The surface we are looking at belongs to an ABM domain-containing protein from Burkholderiales. It takes in two helical stretches, the loop between them, and a further loop leading into a strand, and it mixes charged side chains with small nonpolar patches. The binder covering it was a nanobody. No binding measurements stand behind what follows: every structure and every effect was computed.

The target: MIRVIYRWRVDPERAEEFAAAWREVTRHIQQACPDARGSVLLKSQLDAHVYLAVARWDSIDAWRDSREAEDLVPAPLVERMRAAAGGPASYEIFDELPDWAPH

The starting nanobody: QVQLVESGGGLVQAGGSLRLSCAASGFIFRHHEMYWYRQAPGKEREWVAAIGMAGRRKEYADSVKGRFTISRDNAKNTVYLQMNSLKPEDTAVYYCYVQESGEYWGQGTQVTVSA

Backbone model:
Amino acid sequence: MIRVIYRWRVDPERAEEFAAAWREVTRHIQQACPDARGSVLLKSQLDAHVYLAVARWDSIDAWRDSREAEDLVPAPLVERMRAAAGGPASYEIFDELPDWAPH
Amino acid sequence: QVQLVESGGGLVQAGGSLRLSCAASGFIFRHHEMYWYRQAPGKEREWVAAIGMAGRRKEYADSVKGRFTISRDNAKNTVYLQMNSLKPEDTAVYYCYVQESGEYWGQGTQVTVSA
């Protein structure tokens, strides 16, 4: 299991538009990709411009394959999200570590 | 090591066109989305365009949509920006960008649009 953490700096005046577009994009990904295990969008309490999405995937290969497909989400939806956010997310990819203790 | 080299900038009159190129090396180019940003004097760097790995998905900032076209050639490890109907407000240094193991920027190419 991996986590992909996306980060945007969003103009607060466009935040509702961004969040609505993000929701539509995420719905398409989850419908098309059984290896996508959910995603949540977070708004920073300390900086009103900052939004994170935390996505869970079965593997890095599954995540990479979804990006290479490019047709899983209609291009106008991704364009709307990125335009509302003022650009693409930066992201970082993490392995999930054991929660408590290794067995 | 990741390297991005922009070219094709210059001075052009309003209404004119320019084509920028960005030669990429040091990473598997076809596995990455590519981006153009620009920075006008005294302003923050802003996103201009993005292109997906296969070159089919393209996105643009509202200010350039309909005037600029992003493209890529994965055989040549090169991303392009065709800029048409240029305006004085398009004057900026244009940067190629990729997120690989970190954030990588080219040195930039100057575009100057005179009235």

Residues are numbered sequentially along each chain, without an antibody numbering scheme. At the start, the binder's CDR1 paired E33 with the target's R67 and R82, CDR2 lay along the target from R67 to R82, and CDR3 reached the strand at S90 and Y91. The binder's Y35 and framework W47 both rested on the target's P88. Each mutant was made from, and compared with, the best design so far, which I'll call the template.

## Mutant 1: G52S

G52S, in CDR2, was predicted to strengthen binding. The glycine had only grazed the target's E70, whereas serine lay against the target's E68 and hydrogen-bonded to it. The binder's M53 and A54 also gained backbone hydrogen bonds to E68, although its E33 lost the salt bridge to R82. A small hydroxyl probably helped organize the loop around that carboxylate. This mutant became the template.

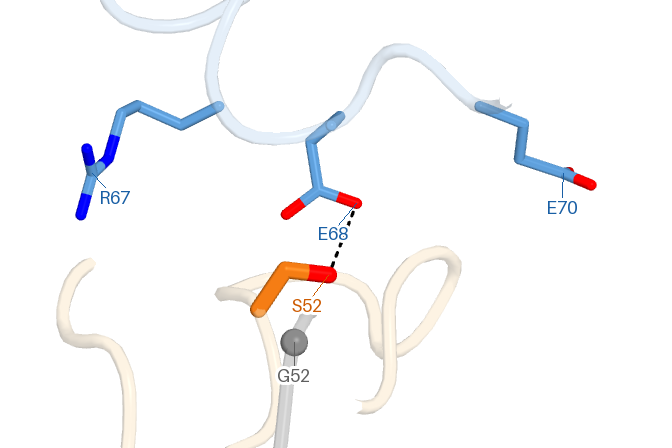
G52S near the target's R67, E68 and E70, with the old side chain gray, the new one orange and target residues blue. In every panel, a dashed line is a polar contact in that particular model; a bond that most other predictions lack is treated as absent in the text.

## Mutant 2: H31D

In CDR1, H31D was predicted to weaken binding. Histidine had hardly reached the target's R64, and aspartate formed a salt bridge with it. Farther away, however, the binder's E59 came off the target's V78 and E79, and its Y60 lost a backbone hydrogen bond to E79. Those losses may have outweighed the new charge pair. The template stood.

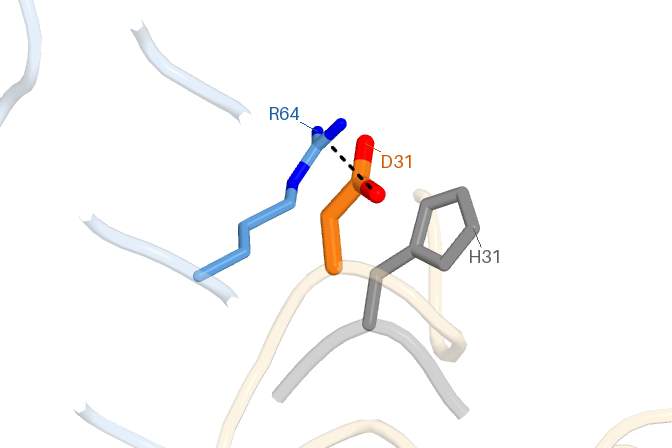
H31D beside the target's R64.

## Mutant 3: Q99F

Weaker binding was the prediction for Q99F, in CDR3. Both side chains lay against the target's S90 and Y91, but the ring could not replace glutamine's hydrogen bond to the Y91 backbone. The binder's E59 and Y60 also lost the same contacts as in the previous mutant. The edit was dropped.

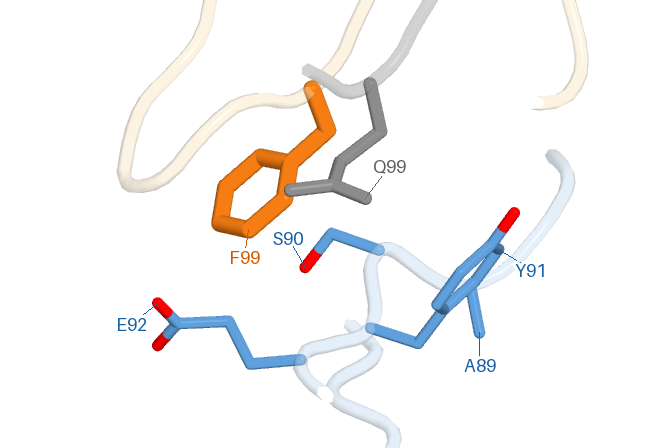
Q99F with the target's A89, S90, Y91 and E92.

## Mutant 4: E59K

E59K, in CDR2, was predicted to weaken binding severely. Glutamate had leaned on the target's V78 and E79 and formed a salt bridge with R82. With lysine, no reliable complex emerged. Placing a positive charge by R82 is a plausible cause, and the template kept its glutamate.

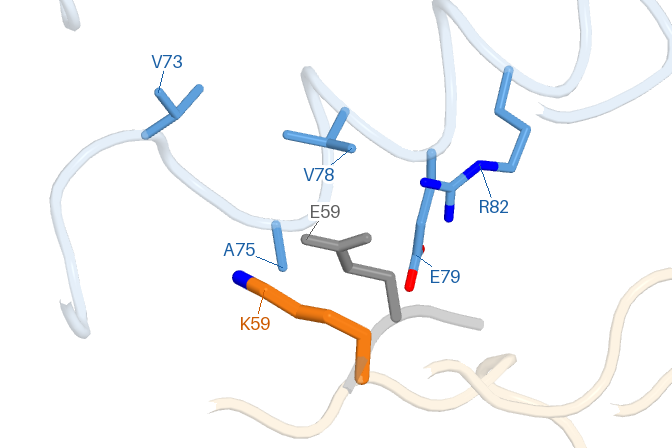
E59K with the target's V73, A75, V78, E79 and R82.

## Mutant 5: E59F

At the same position, E59F was expected to weaken binding. The ring covered the target's V78, E79 and R82 but gave up the salt bridge. The binder's E33 switched from R67 to R82, its S52 switched from E68 to E70, and its M53 lost the backbone bond to E68. The packing apparently did not pay for this rearrangement, and the template stayed.

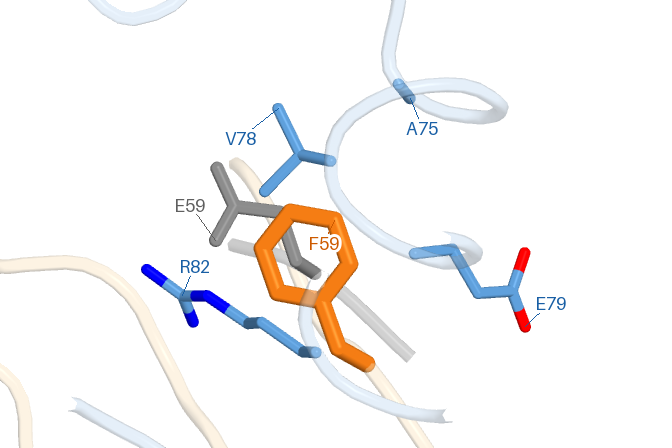
E59F with the target's A75, V78, E79 and R82.

## Mutant 6: H31D+E59F+Q99F

Together, H31D+E59F+Q99F were predicted to strengthen binding, although each had fared worse alone. The binder's F59 now spread across the target's A75 as well as V78, E79 and R82. Its D31, like the histidine before, scarcely reached R64, and its F99 stayed against S90 and Y91. The binder's R57 traded a hydrogen bond to the backbone of R67 for bonds to the backbones of A69 and V73.

The combination may have let CDR2 settle differently, but no single edit can take the credit. All three entered the template.

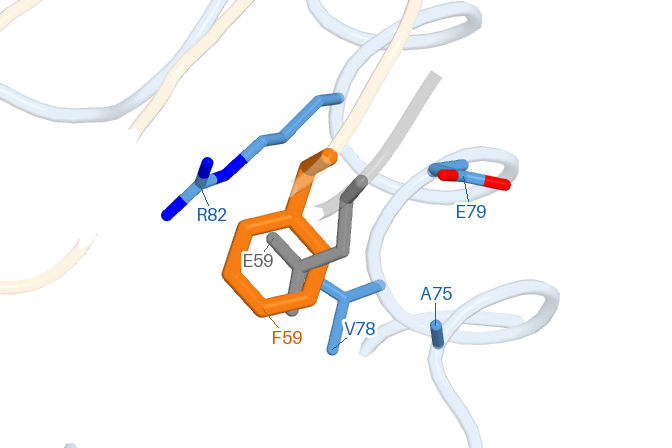
E59F in the combined mutant, with the target's A75, V78, E79 and R82.

## Mutant 7: S101G

S101G left predicted binding essentially unchanged. Neither serine nor glycine at this CDR3 position kept a steady contact with the target, so there was little to gain or lose. The template retained serine.

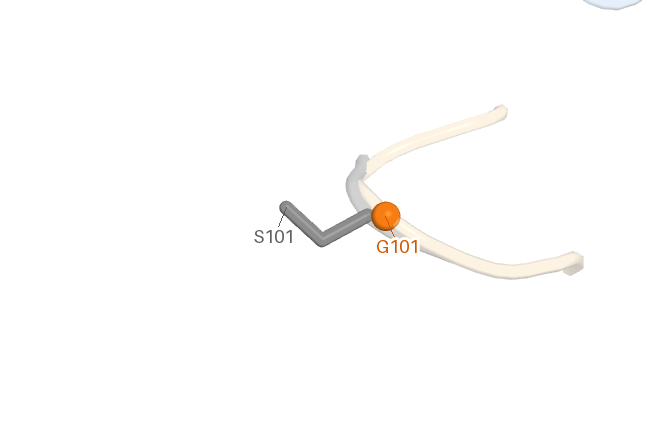
S101G, with no target residue close enough to be drawn.

## Mutant 8: S52G+R57K+F59M

A large loss of binding was predicted for S52G+R57K+F59M, all in CDR2. In the template, S52 had bonded to the target's E68, R57 to the backbone of the target's loop, and F59 had covered the helix from A75 to R82. The mutant had no dependable pose. Even the conservative-looking swaps removed a guanidinium group and a flat ring, though their separate costs are unknown. None was kept.

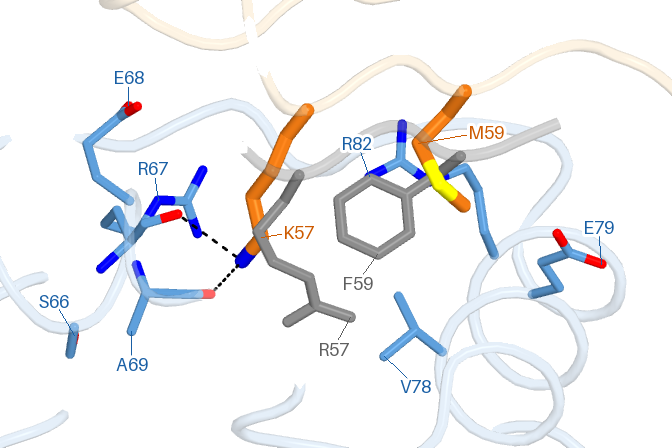
R57K+F59M with the target's S66 to A69, V78, E79 and R82.

## Mutant 9: F59E

The reversion F59E was predicted to weaken binding. Glutamate recovered the salt bridge with the target's R82 but left A75, V78 and E79, and the binder's R57 lost its bonds to the A69 and V73 backbones. So phenylalanine was preferred alongside the binder's D31 and F99, while glutamate had been preferred without them. The template kept the ring.

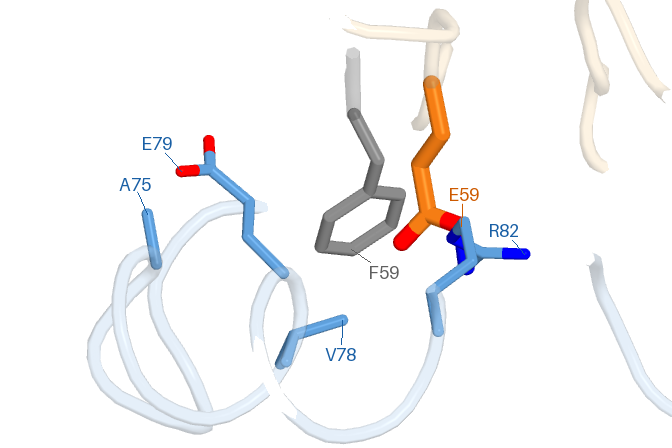
F59E with the target's A75, V78, E79 and R82.

## Mutant 10: A50P+S52G+F99Y

With A50P+S52G+F99Y, predicted binding weakened sharply. The binder's A50, in CDR2, had only brushed the target's R82, while S52 had bonded to E68 and F99 had rested on S90 and Y91. No convincing complex was found. Proline might have distorted the start of CDR2 just as the serine hydroxyl was removed, but the edits cannot be separated here. All were discarded.

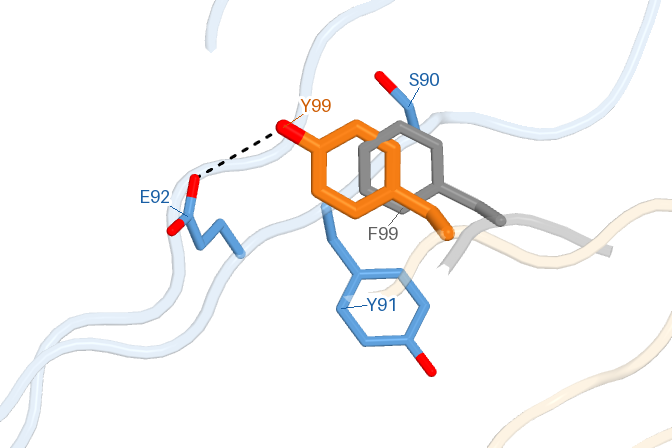
F99Y with the target's S90, Y91 and E92.

## Mutant 11: Y35W+K58I+F99L

Y35W+K58I+F99L, one edit in each CDR, was predicted to weaken binding greatly. Tyrosine had sat on the target's P88, but the larger tryptophan lay on R82. Position 58 remained marginal, and leucine at 99 still touched S90 and Y91. In the binder's framework, W47 left G87 and P88 for E79, and Y37 took its place. This suggests that the nanobody had slipped across the site. The template was unchanged.

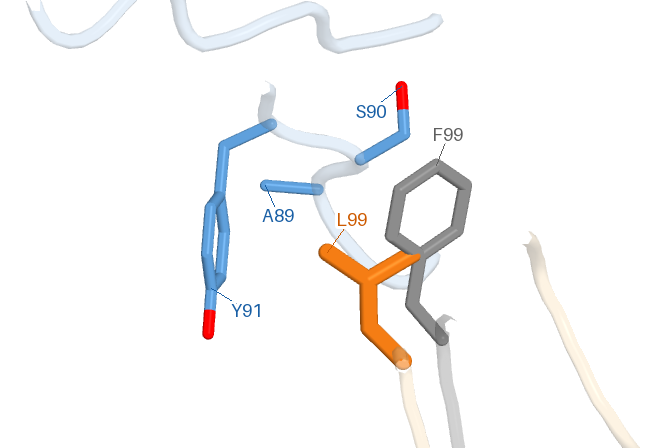
F99L with the target's A89, S90 and Y91.

## Mutant 12: S52R+A54Y+G55L

Far weaker binding was computed for S52R+A54Y+G55L. These small CDR2 residues had surrounded the target's E68, with S52 bonding through its side chain, A54 through its backbone, and G55 just within reach. The mutant could not be placed with confidence. Arginine complements glutamate in charge, but this much bulk probably crowded the turn. The edits went no further.

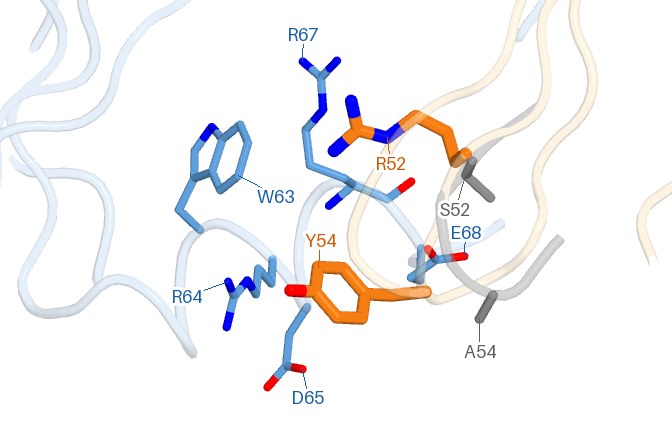
S52R+A54Y laid onto the template's pose, with the target's W63, R64, D65, R67 and E68.

## Mutant 13: E33Y+M53H+K58V

E33Y+M53H+K58V was expected to weaken binding drastically. In the template, E33 had formed salt bridges with the target's R67 and R82, M53 had lain along W63, R64 and R67, and K58 had contributed little contact. The mutant's pose was uncertain. Losing both an acid and a flexible nonpolar chain near those arginines could explain the result. The template stood.

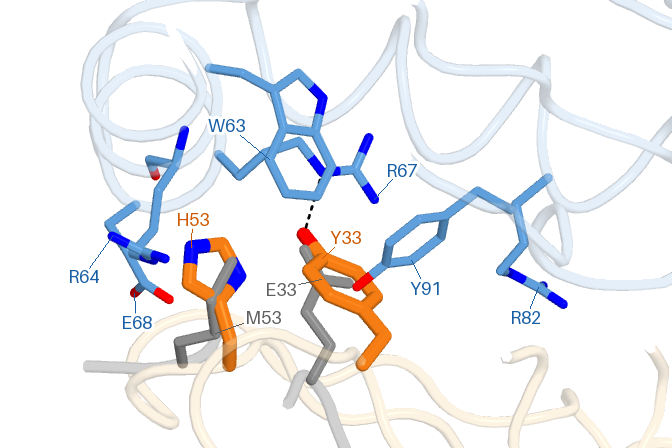
M53H+E33Y with the target's W63, R64, R67, E68, R82 and Y91.

## Mutant 14: M53R+R57F+F59Y

For M53R+R57F+F59Y, the prediction was much weaker binding. No trustworthy pose remained, so we can only reason from the old contacts. Arginine at 53 would bring positive charge toward the target's R64 and R67, phenylalanine at 57 could not bond to the backbones of A69 and V73, and tyrosine at 59 would add a hydroxyl near A75 and V78. None was carried forward.

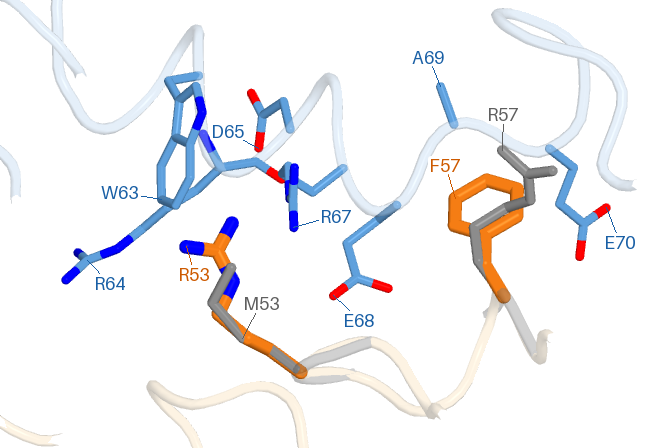
R57F+M53R laid onto the template's pose, with the target's W63 to D65 and R67 to E70.

## Mutant 15: S52G

On its own, S52G was predicted to weaken binding substantially. The hydrogen bond to the target's E68 disappeared, and glycine made only glancing contact there. The binder's Y35 left P88, and its W47 and Y37 shifted as in mutant 11. The small hydroxyl thus seemed to position the whole nanobody, and its removal may have been enough to account for mutants 8 and 10. Serine stayed.

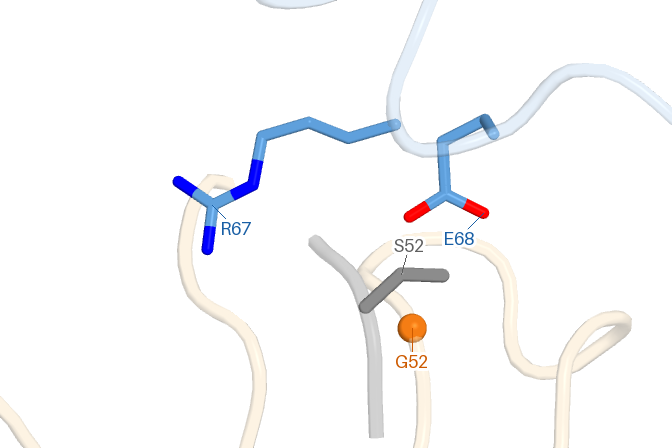
S52G with the target's R67 and E68.

## Mutant 16: S52T+F99Q+S101G

S52T+F99Q+S101G was predicted to strengthen binding. Threonine preserved the hydrogen bond to the target's E68, and its branched side chain may have steadied CDR2. Glutamine at 99 stayed against S90 and restored the bond to the Y91 backbone, while position 101 still had no lasting contact. The binder's M53 lost touch with W63, and its R57 lost the bond to A69. The contacts do not settle which edit mattered most. All three joined the template.

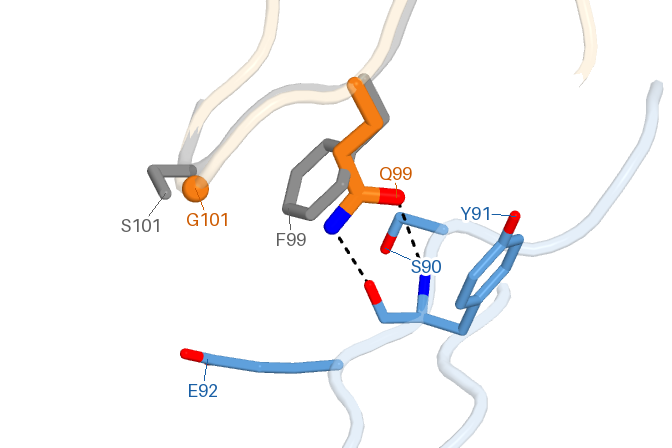
F99Q+S101G with the target's S90, Y91 and E92.

## Mutant 17: A50Q+R57A+K58N

Predicted binding fell steeply with A50Q+R57A+K58N. Glutamine at 50 gained a hydrogen bond to the target's R82, but alanine at 57 gave up arginine's packing on E68 and E70 and its bond to the V73 backbone. Position 58 lost its faint contact, and the binder's F59 came away from A75 and E79. The missing arginine is a likely contributor, though it was not tested alone. The template was retained.

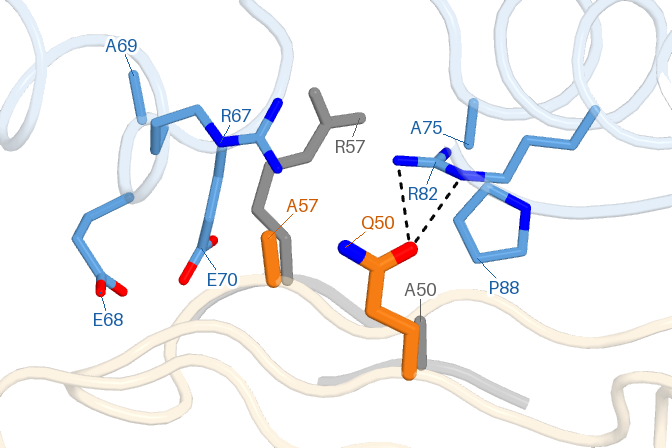
R57A+A50Q with the target's R67 to E70, A75, R82 and P88.

## Mutant 18: E33Y

E33Y, in CDR1, was predicted to weaken binding by a wide margin. Tyrosine lay against the target's R67 and bonded to its backbone, but the salt bridge was gone. The binder's Y35 and W47 left P88, repeating the shift seen with S52G. A neutral, bulky ring appeared to be a poor substitute for the acid, which stayed in the template.

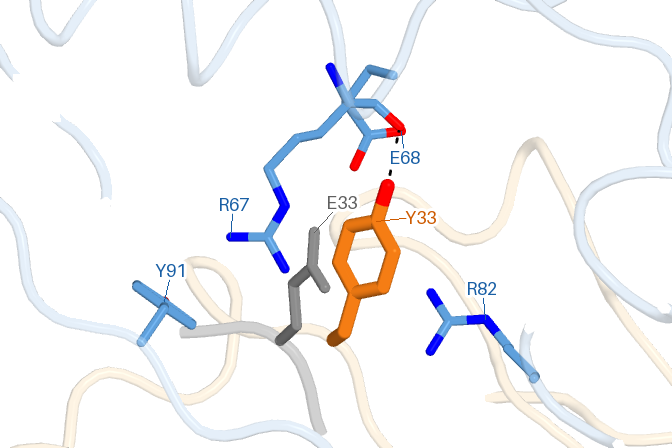
E33Y with the target's R67, E68, R82 and Y91.

## Mutant 19: M53F+G55E+R57S

M53F+G55E+R57S was predicted to weaken binding profoundly. The binder's M53 had followed the target's R64 and R67, G55 had been just within reach of E68, and R57 had extended to the V73 backbone. The mutant gave no credible pose. A rigid ring, an acid near E68 and a shortened side chain could each have contributed, and none was adopted.

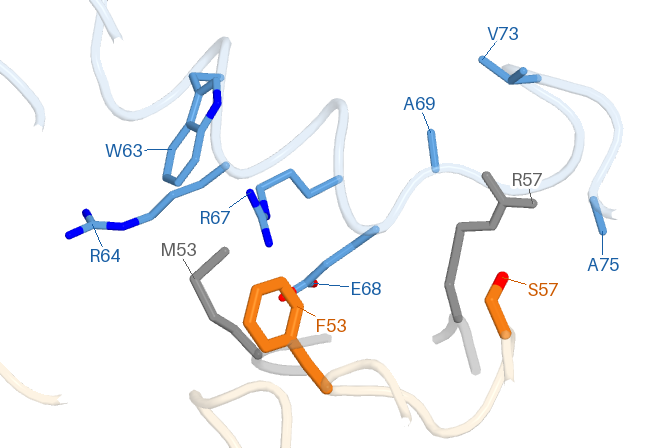
M53F+R57S with the target's W63, R64, R67, E68, A69, V73 and A75.

## What this target wants

The best design overall was mutant 16. It differed from the start by H31D+G52T+E59F+S101G, had a confidently modelled interface, and was predicted to bind far more strongly.

Its sequence: QVQLVESGGGLVQAGGSLRLSCAASGFIFRDHEMYWYRQAPGKEREWVAAITMAGRRKFYADSVKGRFTISRDNAKNTVYLQMNSLKPEDTAVYYCYVQEGGEYWGQGTQVTVSA

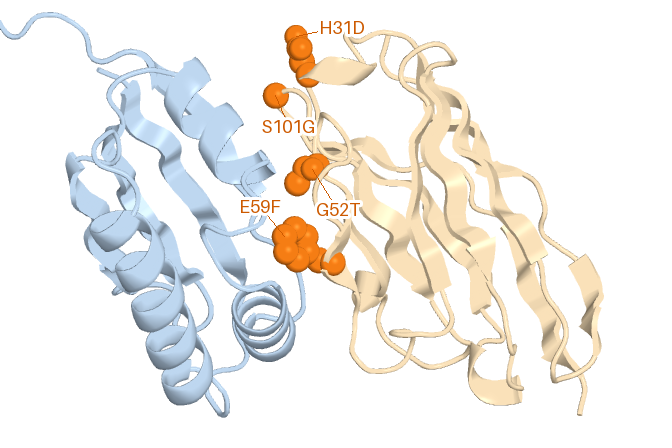
The final complex, with the target pale blue, the binder pale orange and side chains that differ from the start as orange spheres.

The predictions favored a CDR2 wrapped around the target's E68, with serine or threonine at binder position 52 and backbone hydrogen bonds from 53, 54 and 56. They also favored an acid at binder position 33, facing the target's R67. The binder's M53, along R64 and R67, and its R57, reaching the V73 backbone, look worth keeping, although both were changed only in combinations.

Phenylalanine at binder position 59 suited the target's A75, V78 and E79, but only in the company of other edits. The binder's Y60 and K65 also held E79, its Y35 and W47 covered P88, and its Q99 bonded to the Y91 backbone, though phenylalanine could serve at 99 in combination. Binder positions 31 and 101 made little direct contact.

The predictions argued against glycine at binder position 52, tyrosine at 33, lysine at 59, and piling bulk into the turn around the target's E68. Here, an attractive new contact seemed to count for little if the nanobody lost its hold elsewhere.